Engineer: The target is uridine kinase from Actinomycetes, possibly a single domain of it: MSHPATETPRWRALAPDRLVAELARALATVDGTVRVAFDGPPAARPETLADALVTPLQALGRPTVHLRSNLFWRDASLRLEYGREDVESYLGWLDHGALQREVLAPIVERGEYLPSLRDPETDRSTHAAPVAAAPGTVLLVSGELLLGLGLRFDRVVHLTMSSAARSRHTPPESAWTLPAFDEYDATVHPCELADVVVKLDDPSHPAVRGLA

The starting design is a 94-residue minibinder: DRRDRRDRRDRDRDRDRRGGGGPAGRERRRLDREHQKLITTYVLSVVRNNDVDDAASRALLQQLDILFDLFDLPADDEEAILHMAGTLFRKRRR

Predicted complex (target, then binder):
Amino acid sequence: MSHPATETPRWRALAPDRLVAELARALATVDGTVRVAFDGPPAARPETLADALVTPLQALGRPTVHLRSNLFWRDASLRLEYGREDVESYLGWLDHGALQREVLAPIVERGEYLPSLRDPETDRSTHAAPVAAAPGTVLLVSGELLLGLGLRFDRVVHLTMSSAARSRHTPPESAWTLPAFDEYDATVHPCELADVVVKLDDPSHPAVRGLA
Amino acid sequence: DRRDRRDRRDRDRDRDRRGGGGPAGRERRRLDREHQKLITTYVLSVVRNNDVDDAASRALLQQLDILFDLFDLPADDEEAILHMAGTLFRKRRR
Repeated sequence: MSHPATETPRWRALAPDRLVAELARALATVDGTVRVAFDGPPAARPETLADALVTPLQALGRPTVHLRSNLFWRDASLRLEYGREDVESYLGWLDHGALQREVLAPIVERGEYLPSLRDPETDRSTHAAPVAAAPGTVLLVSGELLLGLGLRFDRVVHLTMSSAARSRHTPPESAWTLPAFDEYDATVHPCELADVVVKLDDPSHPAVRGLA
Repeated sequence: DRRDRRDRRDRDRDRDRRGGGGPAGRERRRLDREHQKLITTYVLSVVRNNDVDDAASRALLQQLDILFDLFDLPADDEEAILHMAGTLFRKRRR
């Protein structure tokens, strides 16, 4: 029978450097190749947290690769079909089939992965070839809107911001994207899916849930 | 397993172009999102019931099969919801 009344408070305040250290230690304990999502709105800068983990994980003996998910966005003809600032299209910009097929599956199945597919700035194929991943690699995949697509991550870190905090920290040229994150929260429930949730309403004072 | 999954998967691999680029296609994609919200809300309510075991998992999968057929969801959306449900069940059993 359910025991909701026995759940303890889950949020713990951590300085940013302590957060990085604790995340690196936690991820380093996972045996073998591990695929980790760093999911959050651009305002939370998930790529910055993922980047910060590379050196600590390497120091803990783990080969580490950080891959930004926007290198697997669909081409501009598909992304911009309804104009440059179409929220509905933005929800589908990631070619999650390509990310699964070329990165997440092969890194565990064959020890190799495609490091990039298309440069979103130039909208050109990168012509990358698959590269070998050392045994025991920690693969960090960062970006927005990564959850709820059936992507086979072994661990999920979600960076959450309230709607108000997202709005305050989003540049005007990107403000059109904000409704996508309200929709994402309502449809995907990323805080429920994630193993670790980092609250960044104030980026200088993070709080974390799901980290021992 | 799922009846019509293969047929739905073939129809849905062009999800961004489902129903074409016109107003009807956009409206169909909006409807699919609304159905997805209903189903994910249902999955969360089932998981929050702490009687999570193999029988509950099997019952949820049977209910999802019915809902997928009822709403005619794209196969990629069905697969994503099934993965979500599996993830939530594993987390509750820990």

How does it sit?

Analyst: Every structure and binding outcome here is computed, not measured. On the binder's helix 2, R26, R30 and R33 form salt bridges with target E88, while K37 and R48 pair with target E183 and E192. Binder T40 hydrogen-bonds to the backbone of target T187, and binder L44 rests against target H189 and E192. Helix 4 covers target L149 and L193, and helix 1 reaches target R74, L78 and E81.

Engineer: Binder R30 lies against target E88 and pairs with its charge. Is R30Y predicted to strengthen or weaken binding?

Analyst: It is predicted to weaken it. The tyrosine only grazes E88, and binder R26 loses its bridge to that glutamate too. A neutral ring probably serves this acidic patch less well than a positive side chain. The starting design remains the parent, meaning the best so far.

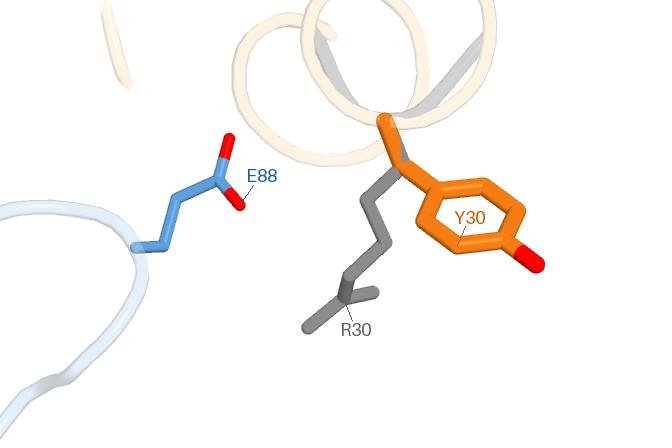
Binder swap R30Y beside target E88, with the old side chain gray, the new one orange and target residues blue. Only one of the repeated predictions is pictured each time, with dashes for its possible hydrogen bonds; some don't hold up in repeat predictions, and the text doesn't count them.

Engineer: R30N replaces the same partner of target E88 with a small amide. Does this design lose affinity?

Analyst: Yes, predicted affinity is lost. Asparagine hardly reaches E88. With both a large and a small neutral residue falling behind, the missing charge looks a likelier cause than size.

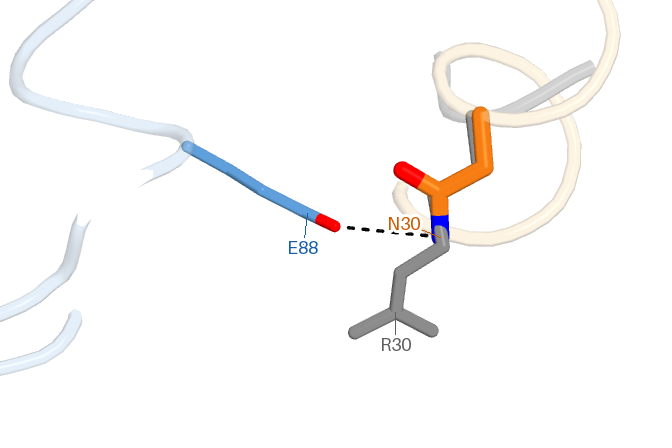
Binder swap R30N beside target E88.

Engineer: Binder R17 contacts target L78 and E81, binder R26 lies on target Y82 and bridges D86 and E88, and binder R29 brushes Y82. Does combining R17A, R26I and R29E sacrifice binding strength?

Analyst: Yes, a great deal of predicted strength goes, and the binder has no reliable placement from which to read contacts. Removing three arginines and adding an acid plausibly spoils the attraction to this acidic surface, but no single swap can be blamed.

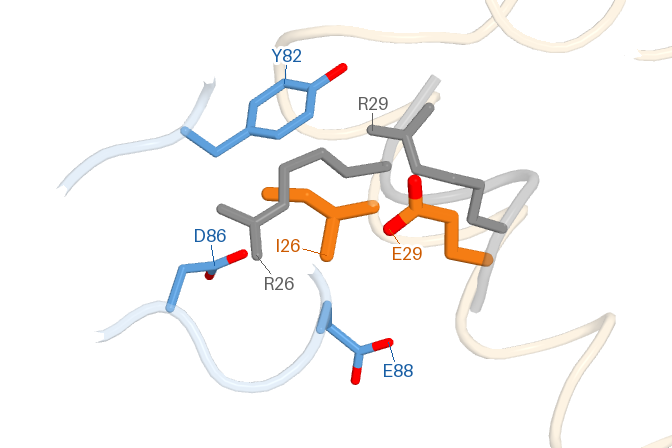
Binder swaps R26I and R29E near target Y82, D86 and E88.

Engineer: Another design combines R29E, R33A and R94N. Binder R29 skims target Y82, binder R33 bridges target E88, and binder R94 has no lasting contact. How does it stack up against the parent?

Analyst: Far behind in predicted binding, and again its position on the target is uncertain. This design also strips positive charge. Both triple swaps include R29E, but neither isolates its effect.

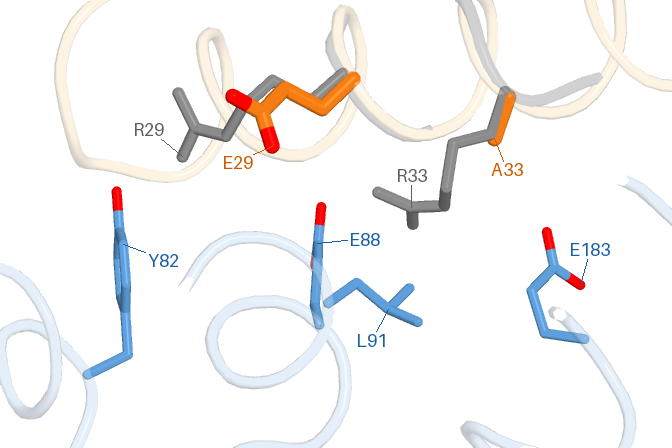
Binder swaps R33A and R29E, laid onto the parent's pose, near target Y82, E88, L91 and E183.

Engineer: R30K changes the arginine paired with target E88, alongside Q36S and D51V at binder positions without stable contacts. Should this count as a gain of binding?

Analyst: No, predicted binding is about level. Lysine makes only glancing contact with E88, and binder R26 loses its bridge there. Meanwhile, binder G22 gains a backbone hydrogen bond to target Y82, and binder R33 meets target L91. Keeping the positive charge may be why this fares better than tyrosine or asparagine, though the accompanying swaps could contribute.

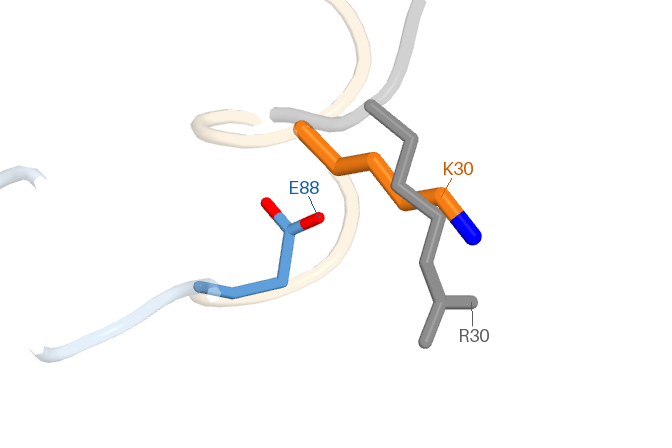
Binder swap R30K beside target E88.

Engineer: Binder F89, on helix 4, has no regular partner on the target. Is F89L expected to strengthen or weaken binding?

Analyst: Neither; predicted binding stays about the same. The binder shifts its position, but leucine finds no partner either.

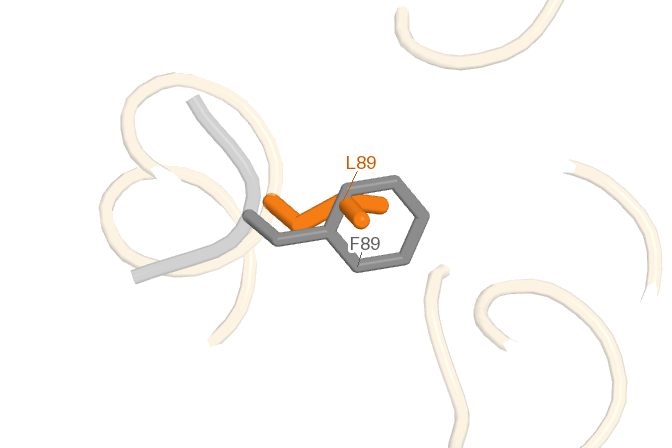
Binder swap F89L, with no target residue close enough to draw.

Engineer: Binder M84, on the same helix, rests against target L193. Does M84Y lose affinity?

Analyst: No, modelled affinity is preserved. Tyrosine keeps the L193 contact, touches target V188 and hydrogen-bonds to its backbone. Binder T87 also reaches L193, and binder G22 bonds to target Y82. These extra contacts bring no clear advantage, so the parent is unchanged.

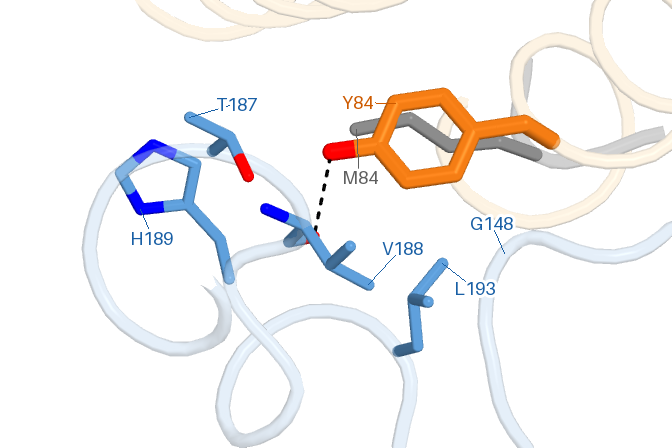
Binder swap M84Y among target G148, T187, V188, H189 and L193.

Engineer: Binder T40, on helix 2, hydrogen-bonds to the backbone of target T187. Does T40N sacrifice binding strength?

Analyst: No, predicted strength improves greatly, and this becomes the parent. Asparagine bonds to the same residue's backbone, so the contacts alone don't explain the gain. Its amide extends farther than threonine's hydroxyl and may make the bond with better geometry.

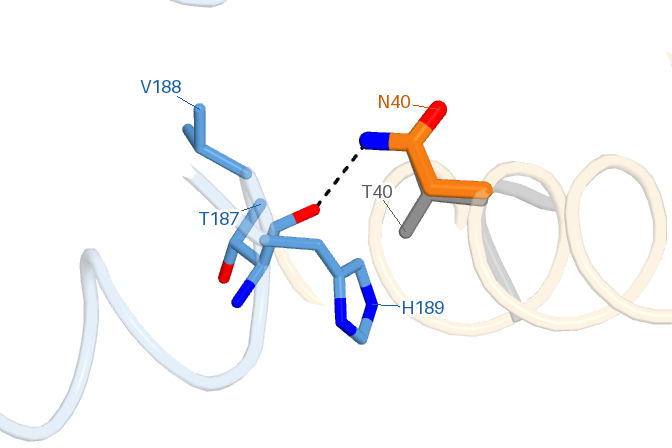
Binder swap T40N near target T187, V188 and H189.

Engineer: With N40 in place, M84S shortens the binder methionine lying on target L193. How does that compare with the parent?

Analyst: It comes out ahead in predicted binding, so S84 carries forward. Serine still touches L193, and binder T87 joins it. A small residue may let helix 4 settle more comfortably. The T87 contact is unlikely to be the whole reason, since it also appears with tyrosine, which brings no gain on the earlier parent.

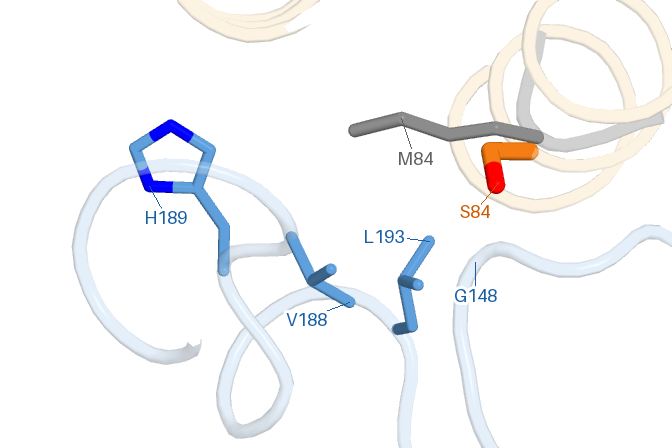
Binder swap M84S near target G148, V188, H189 and L193.

Engineer: L31R on helix 2 comes with D77V and R92A on helix 4. None of the old residues consistently touches the target. Is this a gain-of-binding design?

Analyst: Yes, it is predicted to gain binding, and all three swaps enter the parent. The new residues make no lasting contact either. Binder R33 adds a salt bridge to target E183 and stops lying against target E88, while binder R26 loses its E88 bridge. The benefit may be indirect, perhaps through a more positive overall charge, and can't be assigned to one swap.

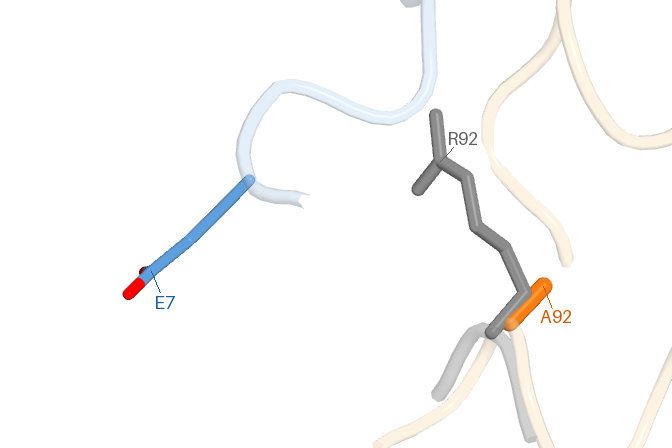
Binder swap R92A with target E7.

Engineer: Binder N50, in a loop, just grazes target H3. Is N50S predicted to strengthen or weaken binding?

Analyst: Neither; predicted binding hardly moves. Serine gives up that faint contact, which suggests it contributes little.

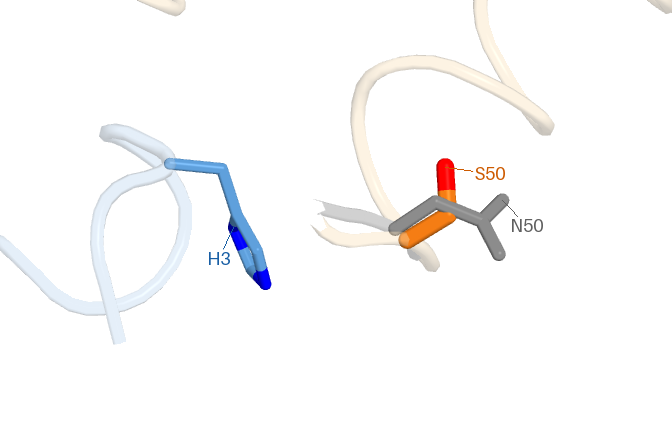
Binder swap N50S near target H3.

Engineer: Binder E79, on helix 4, holds no steady contact. Does E79Y cost affinity?

Analyst: No, computed affinity holds about level. Tyrosine lies against target G150 and hydrogen-bonds to target R152. Those contacts may only repay the cost of taking polar groups out of water, and the parent keeps E79.

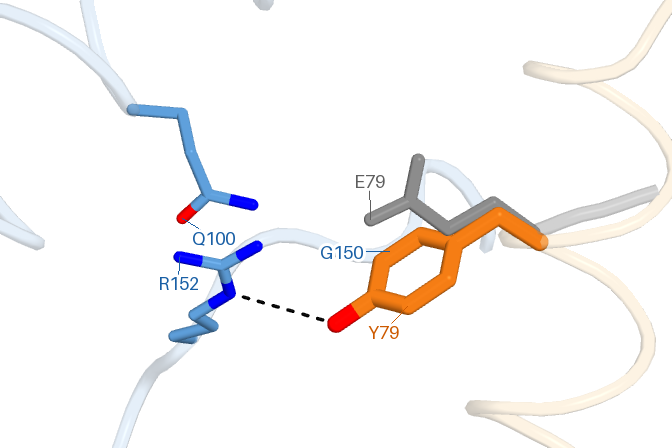
Binder swap E79Y near target Q100, G150 and R152.

Engineer: In this parent, the binder's loop residue D51 brushes target H3. Does D51N sacrifice strength?

Analyst: No, predicted strength is preserved. Asparagine touches H3 just as lightly, so the negative charge seems unimportant here.

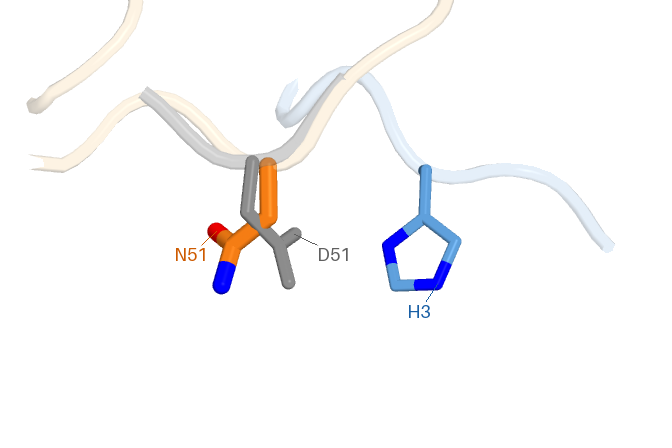
Binder swap D51N near target H3.

Engineer: D51S puts a shorter side chain at that same light contact with target H3. How does it stack up?

Analyst: Roughly level with the parent in predicted binding. Serine lets go of H3, and binder H83 gains a hydrogen bond to the backbone of target L151. This loop position appears tolerant, and D51 stays.

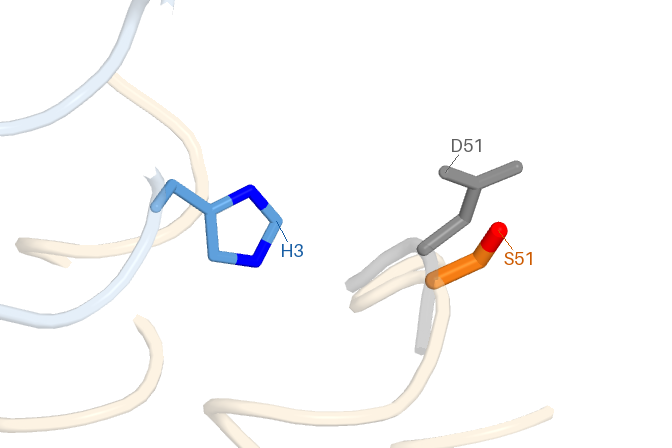
Binder swap D51S near target H3.

Engineer: Take R26D, N49S and A80I together. Binder R26 lies on target Y82 and E88 and bridges D86, binder N49 skims target S2 and H3, and binder A80 sits on target L149. Should this be considered a gain of binding?

Analyst: No, predicted binding falls sharply. The binder shifts, and neither D26 nor S49 holds the target, though I80 contacts target G148 and L149. Binder Q36 loses its hydrogen bond to the G148 backbone, binder S84 leaves target L193, and binder R94 picks up target D195. Aspartate is probably repelled by the acidic patch, and isoleucine may crowd helix 4, but their effects can't be separated.

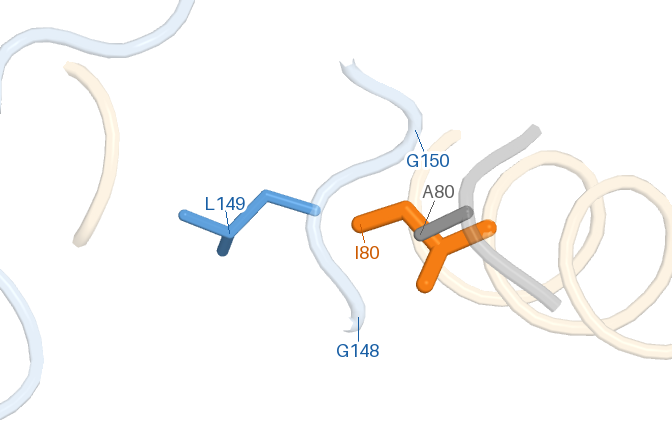
Binder swap A80I beside target G148, L149 and G150.

Engineer: Binder R11, on helix 1, contacts target L78 and bridges target D75, while sitting near the positive target R118. Is R11Q expected to strengthen or weaken binding?

Analyst: Neither; predicted binding is much the same. Glutamine keeps none of those contacts. Losing an attraction and a repulsion together may roughly cancel out.

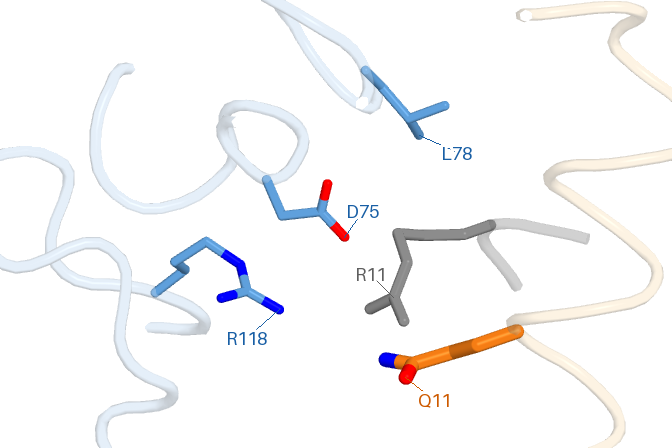
Binder swap R11Q near target D75, L78 and R118.

Engineer: Which design is best overall?

Analyst: The one carrying T40N, M84S, L31R, D77V and R92A. Its predicted binding is far better than the starting design's, and its interface is modelled with confidence. Its sequence is: DRRDRRDRRDRDRDRDRRGGGGPAGRERRRRDREHQKLINTYVLSVVRNNDVDDAASRALLQQLDILFDLFDLPADVEEAILHSAGTLFRKARR

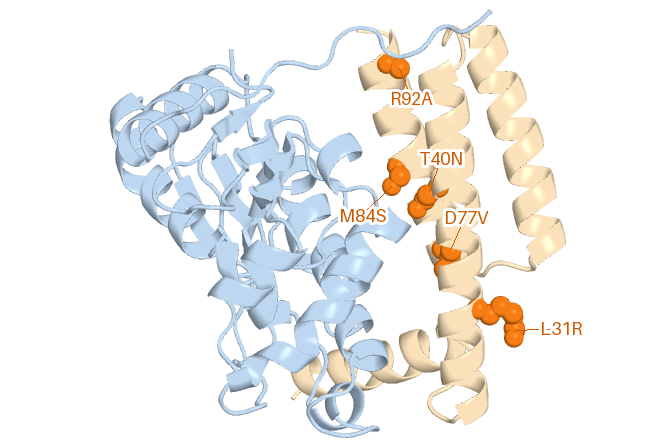
The whole final complex, with the target pale blue, the binder pale orange and side chains that differ from the start as orange spheres.

Engineer: What does this target want from a binder?

Analyst: The predictions favor a positively charged helix 2 facing the target's acidic residues. That means arginine at binder 26 and 33 for target D86, E88 and E183, a positive residue at binder 30, and binder K37 and R48 for target E183 and E192. Asparagine at binder 40, bonded to the target T187 backbone, gives the largest predicted gain from a single swap.

They also favor a compact helix 4 face, with binder A80 on target L149 and binder S84, T87 and L88 around target L193, while binder L44 covers target H189 and E192. Of all these positions, 37, 44, 48, 87 and 88 are supported only by their modelled contacts. Binder 11, 50, 51, 79 and 89 tolerate the swaps tried, and added contacts alone need not help. The predictions argue against neutral residues at binder 30 and, from combined swaps only, against stripping the arginines, placing acids at 26 or 29, or adding bulk at 80.